# Design review: a nanobody against an autophagy-related protein

The target is a eukaryotic autophagy-related protein; proteins of this kind help cells recycle their own material. The sequence used here may be one domain of it.

Target sequence: MKSSFKSEYPFEKRKAEAERISQKFQNRIPVICEKVEKSDVPDIDKRKYLVPGDLTVGQFVYVIRKRIMLPPEKAIFIFVNDTLPPTASLMSAVYQEHKDKDGFLYVTYSGENTFGSNTFQF

The site combines helix, strand and loop. Ile21, Leu50, Pro52, Tyr62 and Val63 give it a greasy character, while Lys24, Arg28, Lys46, Lys48, Lys66 and Arg67 make it strongly basic. The structures and binding effects described here all come from computer models, and none has been tested at the bench.

The binder is a nanobody of 125 residues, numbered sequentially along the chain. It was the first template.

Starting binder: EVQLQASGGGFVQPGGSLRLSCAASGYDISNYDMGWFRQAPGKEREFVSAILDLPIPVTYYADSVKGRFTISRDNSKNTVYLQMNSLRAEDTATYYCAPDVLALRDGGGDYFGYWGQGTQVTVSS

The predicted pose of the binder on its target:
Amino acid sequence: MKSSFKSEYPFEKRKAEAERISQKFQNRIPVICEKVEKSDVPDIDKRKYLVPGDLTVGQFVYVIRKRIMLPPEKAIFIFVNDTLPPTASLMSAVYQEHKDKDGFLYVTYSGENTFGSNTFQF
Amino acid sequence: EVQLQASGGGFVQPGGSLRLSCAASGYDISNYDMGWFRQAPGKEREFVSAILDLPIPVTYYADSVKGRFTISRDNSKNTVYLQMNSLRAEDTATYYCAPDVLALRDGGGDYFGYWGQGTQVTVSS
């Protein structure tokens, strides 16, 4: 999965922005949230987020559901480094473990619980 | 077009209280997280409070205002409120409401700007 944010901005600009955010906003997490390219859920209108560290993953999923206007009966999954973080985890804990070298946490969302594509089915 | 009008500011003595209101037009606040920011002369705009639109609403406060300020919303009036108690001189600032307080603009901006003129709060003896 290619991150369009990483494609649009060189590393040094992304790192400088994440550092400025962290210095200005204590207890906030800079997050890039983008759709898995092939997923049929709606696109999101903004991809850069400043998330309270004590927000849970499940609560962040609700934020994303609302922004894409996903009906409550439809499933959505978020992925960090190709894995599904537990919904009860704090975003601060996910950030500590998975933040990118540029200082952002990269998150993707999909309507399927498998990341990217099906390369082999059983 | 979106218009946010903050009101309810004024002059108050230390220890006093004020209630700010933010009425929105052209924008349905029930679909968005909302918040308050403030800017004192010569300083950068700073976060004050947010109310997140979750199944059970969650509120956040800057450390400097926790326990003194309370954010709330009335979706039927398309309005967000900030109840400010135990006011101090350092609370003196222009207060702005803003929508969409978790999302940042692309292109390097870290804050959305204010969405109106704001309302002045002056705390002085």

## The CDR3 arm and the base of CDR2

It was through G107D that the binder was modified, in the CDR3 loop, and its predicted affinity for the target held steady. The template was kept. Gly107 had only grazed the target's Lys48, and Asp107 made an equally light contact with Tyr9. The neighboring binder residue Asp106 gained a backbone hydrogen bond to Lys48. The new acid probably sat too far out on the edge to matter much.

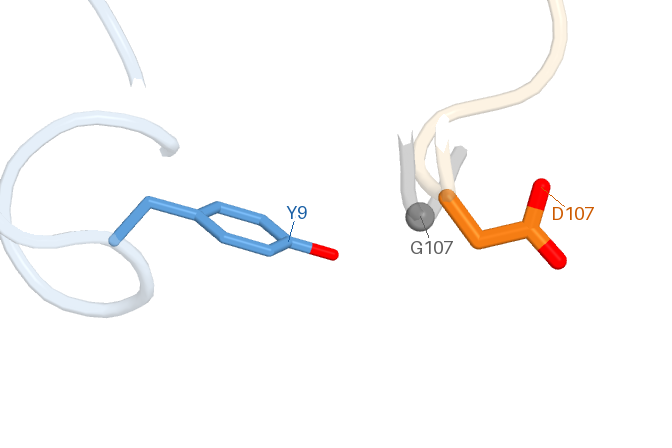
Close-up of G107D near target residue Tyr9, with the old side chain in gray, the new one in orange and the target's residues in blue. Here and below, any dashes link polar atoms that lie close in one sampled model; some don't hold up in repeat predictions, and the text doesn't count them.

Annotation for L52R, in CDR2: strongly affinity-reducing, as predicted. The template was kept. Leu52 had lain lightly against the target's Leu55, but the model could not place the arginine variant reliably, so there are no new contacts to interpret. A likely reason is that a charged side chain suited this greasy spot poorly, particularly on a target already rich in positive charge.

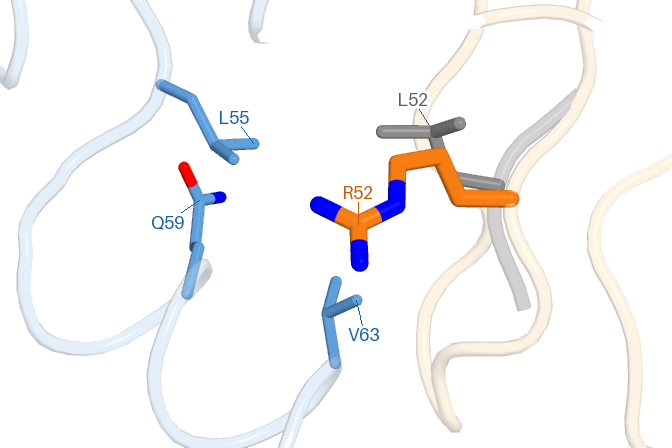
Close-up of L52R, with the variant laid onto the earlier design's pose, near target residues Leu55, Gln59 and Val63.

With D33E in CDR1 and D106K in CDR3 introduced together, the predicted affinity of the binder for the target fell. The template was kept. Glu33 touched Val63 as lightly as Asp33 had. Asp106 had formed a salt bridge with the target's Arg47, whereas Lys106 made no lasting contact. Swapping an acid for a base beside Arg47 may have hurt, but the two mutations were not separated.

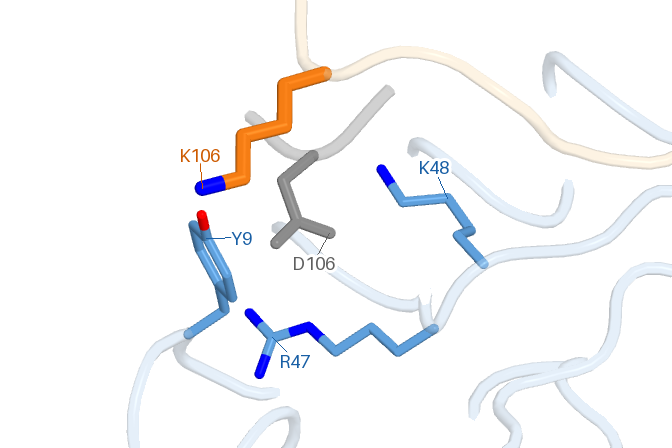
Close-up of D106K near target residues Tyr9, Arg47 and Lys48.

## The outer edge of CDR2 and the aromatic end of CDR3

It was through V58K in CDR2 and V101I in CDR3 that the binder was modified, and its predicted affinity for the target rose. This variant became the template. Val58 had only brushed Gln59, while Lys58 formed a salt bridge with the target's Asp54 and a hydrogen bond to its backbone. Residue 101 had no steady contact before or after. The new charge pair is a plausible source of the gain, though V101I cannot be ruled out as a contributor.

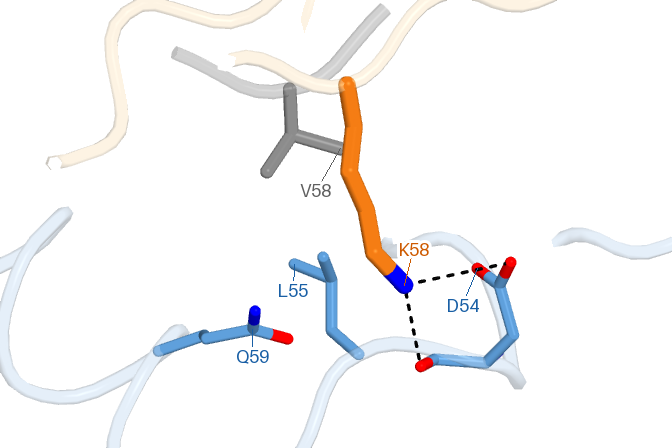
Close-up of V58K near target residues Asp54, Leu55 and Gln59.

Annotation for Y111V, in CDR3: affinity-neutral, as predicted. The template was kept. Tyr111 had rested against the target's Phe25 and Leu50; the smaller Val111 made only slight contact with Lys24 and Phe25. The binder's Phe112 moved against Phe25 in the same model, which may have made up for the lost aromatic ring.

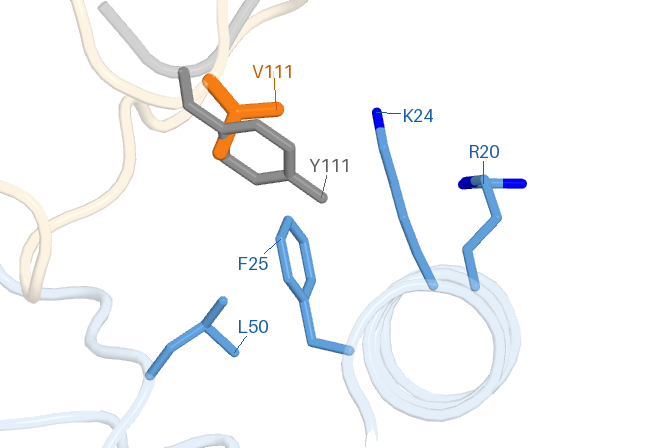
Close-up of Y111V near target residues Arg20, Lys24, Phe25 and Leu50.

## CDR1 beside Lys66, and the strand-facing side chains

With D33N introduced in CDR1, the predicted affinity of the binder for the target held steady. The template was kept. In the current template Asp33 formed a salt bridge with the target's Lys66; Asn33, being uncharged, could not, and only skimmed Val63. The binder's Asn31 gained a hydrogen bond to Lys66, while Asp53 lost a backbone one. These exchanges may roughly have cancelled out.

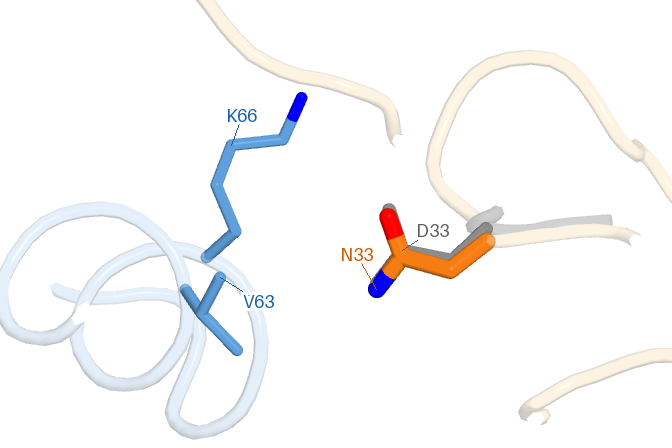
Close-up of D33N near target residues Val63 and Lys66.

It was through L102F that the binder was modified, in CDR3, and its predicted affinity for the target fell. The template was kept. Leu102 had nestled against Pro52 and Val63 while its backbone paired with that of Leu50. Phe102 kept the backbone pairing and the Pro52 contact, added Arg28 and Leu50, and lost Val63. The contact list does not show a clear deficit; the larger ring may simply have fitted less well.

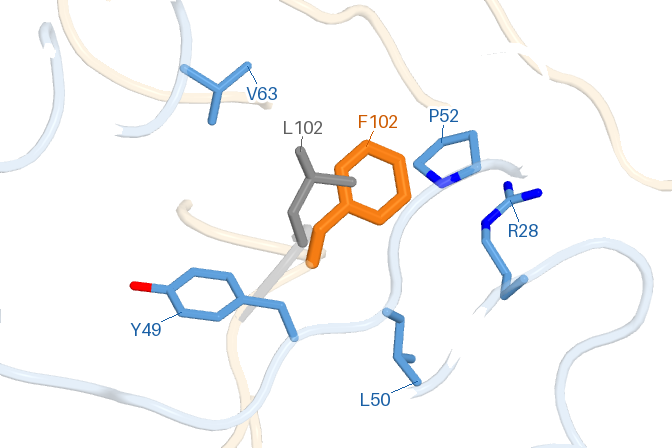
Close-up of L102F near target residues Arg28, Tyr49, Leu50, Pro52 and Val63.

Annotation for K58W, in CDR2: affinity-reducing, as predicted. The template was kept. Lys58 had held Asp54 through its salt bridge and hydrogen bond. Trp58 lay instead against Pro52, Asp54 and Leu55, and the binder's Tyr60 gave up its own hydrogen bond to Asp54 while turning toward Arg28. The bulk of the tryptophan may have been awkward on this small patch.

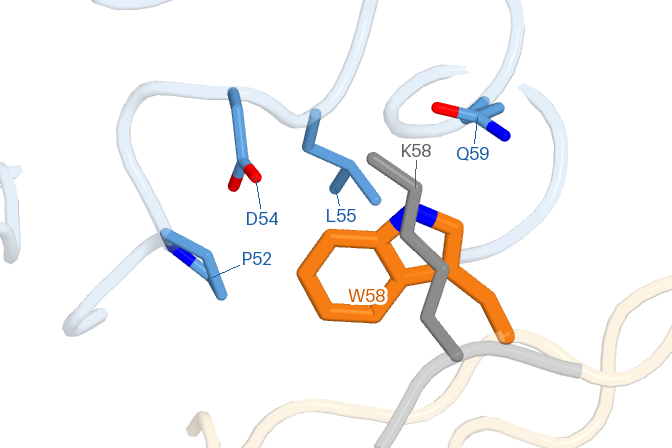
Close-up of K58W near target residues Pro52, Asp54, Leu55 and Gln59.

## The CDR3 acid and the CDR1 edge

With D100L introduced in CDR3, the predicted affinity of the binder for the target fell sharply. The template was kept. Asp100 had formed salt bridges with the target's Lys46 and Arg67. Leu100 lay against Arg28 instead, and the binder's Leu102 lost its contacts with Pro52 and Val63. The likeliest reason is the loss of a negative charge from a strongly basic part of the target.

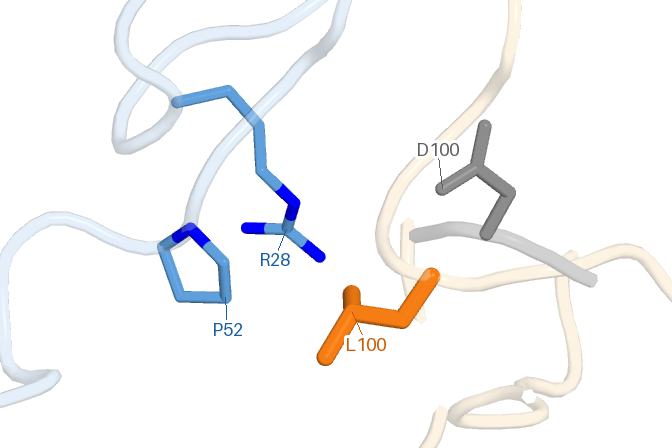
Close-up of D100L, with the old binder laid onto the new pose, near target residues Arg28 and Pro52.

It was through D33H that the binder was modified, in CDR1, and its predicted affinity for the target rose. This variant became the template. As with asparagine, the salt bridge to Lys66 disappeared, the new side chain only lightly met Val63, and Asn31 gained a hydrogen bond to Lys66. Here, though, the binder's Tyr111 also settled against Ile21 and Phe112 against Phe25. That extra aromatic contact may have helped, but His33's own contacts do not explain the gain.

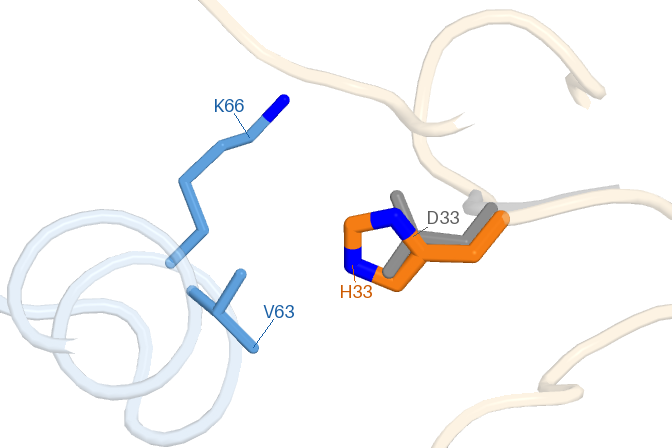
Close-up of D33H near target residues Val63 and Lys66.

Annotation for D100P, in CDR3: strongly affinity-reducing, as predicted. The template was kept. The salt bridges to Lys46 and Arg67 were lost again, and Pro100 made only faint contact with Arg28 and Leu50. His33 and Ile101 picked up new contacts, yet Leu102 again lost Pro52 and Val63. As with leucine, the missing negative charge is the simplest explanation.

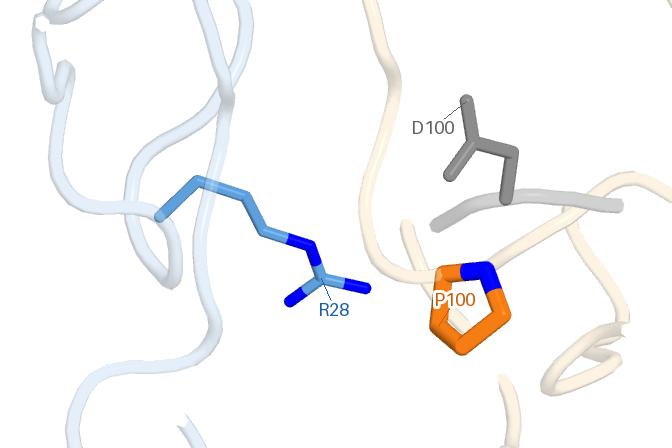
Close-up of D100P, with the old binder laid onto the new pose, near target residue Arg28.

## Phe25 and the middle of CDR3

With F112Y introduced in CDR3, the predicted affinity of the binder for the target held steady. The template was kept. Phe112 had lain against the target's Phe25, while Tyr112 met Phe25 and Leu50 only in passing, and Tyr111 lost its contact with Ile21. Tyrosine keeps the aromatic ring and adds one polar group, a modest change that may explain the small effect.

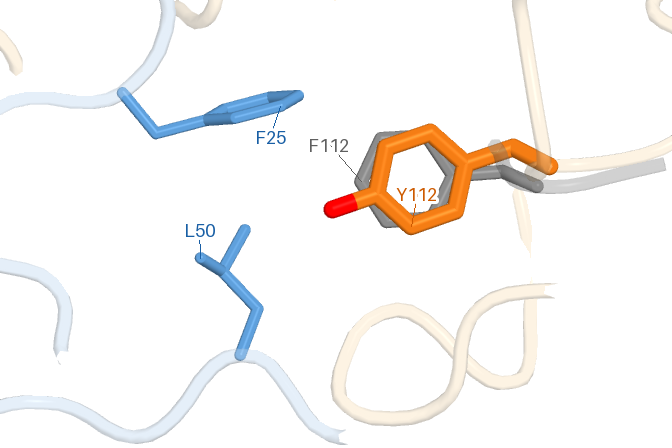
Close-up of F112Y near target residues Phe25 and Leu50.

It was through P55M in CDR2 and A103N in CDR3 that the binder was modified, and its predicted affinity for the target fell. The template was kept. Met55 stayed against Tyr62, as Pro55 had. Asn103 kept Ala103's contacts with Lys46 and Tyr49 and added hydrogen bonds to Arg67 and to the backbone of Lys48. The contacts therefore do not explain the drop, and it cannot be assigned to either mutation.

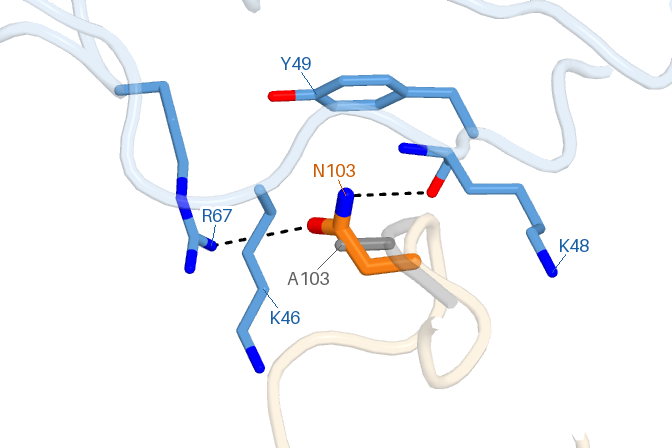
Close-up of A103N near target residues Lys46, Lys48, Tyr49 and Arg67.

Annotation for D100K and G107L, both in CDR3: strongly affinity-reducing, as predicted. The template was kept. Lys100 replaced the salt bridges to Lys46 and Arg67 with a positive charge close to Arg28. Leu107 gained contacts with Tyr9 and Glu17, where Gly107 had made none that lasted. Repulsion between like charges probably contributed, although the pair was not tested apart.

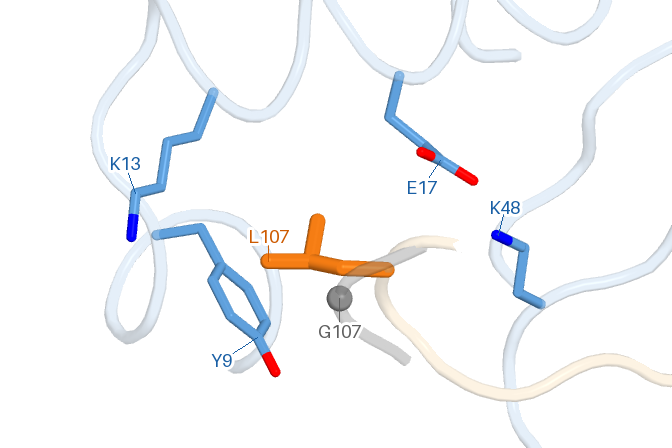
Close-up of G107L near target residues Tyr9, Lys13, Glu17 and Lys48.

## CDR2 against Pro52 and Leu55

With K58F introduced in CDR2, the predicted affinity of the binder for the target rose. This variant became the template. Lys58's salt bridge and hydrogen bond to Asp54 were lost, as was Tyr60's hydrogen bond there. In return, Phe58 covered Pro52, Asp54, Leu55 and Gln59. Phenylalanine is greasy like tryptophan but smaller, so it may have suited the patch better, though the two were tried on different templates.

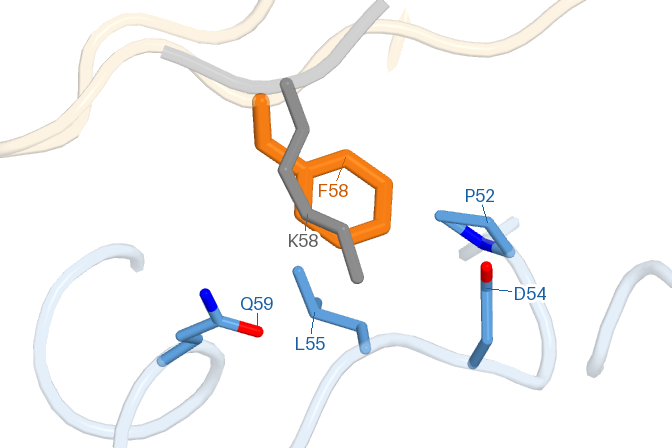
Close-up of K58F near target residues Pro52, Asp54, Leu55 and Gln59.

## The finished binder

The last template was the best design overall. It differs from the start by D33H, V58F (reached through lysine) and V101I, and its affinity is predicted to be far better than the starting binder's.

Final binder: EVQLQASGGGFVQPGGSLRLSCAASGYDISNYHMGWFRQAPGKEREFVSAILDLPIPFTYYADSVKGRFTISRDNSKNTVYLQMNSLRAEDTATYYCAPDILALRDGGGDYFGYWGQGTQVTVSS

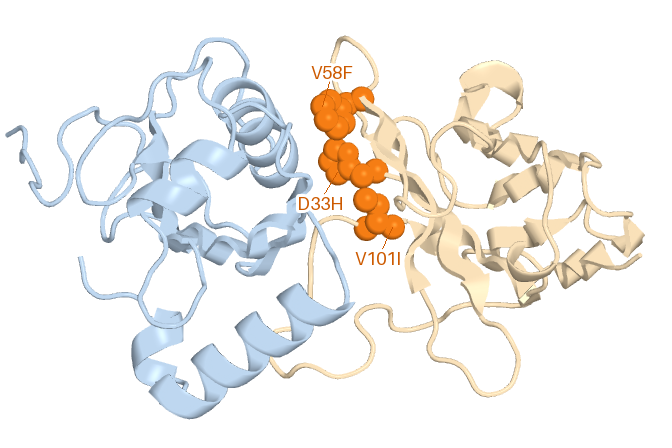
The whole final complex, with the target in pale blue, the binder in pale orange and the side chains that differ from the start as orange spheres.

## What this target wants from a binder

The predictions favor a binder that sets an acid among the target's basic residues and greasy side chains along its strand. The clearest case is position 100, where aspartate faces Arg67 in the final model. Leucine and proline each brought a large predicted loss, and so did lysine alongside G107L. An acid should stay there.

At position 58 the predictions favor phenylalanine, a mid-sized aromatic over Pro52 and Leu55. Lysine, which paired with Asp54, was a workable step, while tryptophan was predicted to be worse than lysine. At positions 52 and 102 leucine is the safer choice: arginine at 52 and phenylalanine at 102 both lowered the predicted affinity.

Position 33 favored histidine, for reasons the contacts leave open, and asparagine matched aspartate. Near Phe25, the binder tolerated Y111V and F112Y one at a time, but losing both aromatic rings was never tried. Position 107 accepted aspartate without a predicted gain.

Some lessons remain tentative. Lysine at 106, methionine at 55 and asparagine at 103 appeared only in losing pairs, so caution is wiser than a firm rule. The contribution of isoleucine at 101 was never isolated. Phe47, Asp53, Leu54 and Leu104 also carry contacts in the final model, but none was mutated, so their importance is inferred from position alone.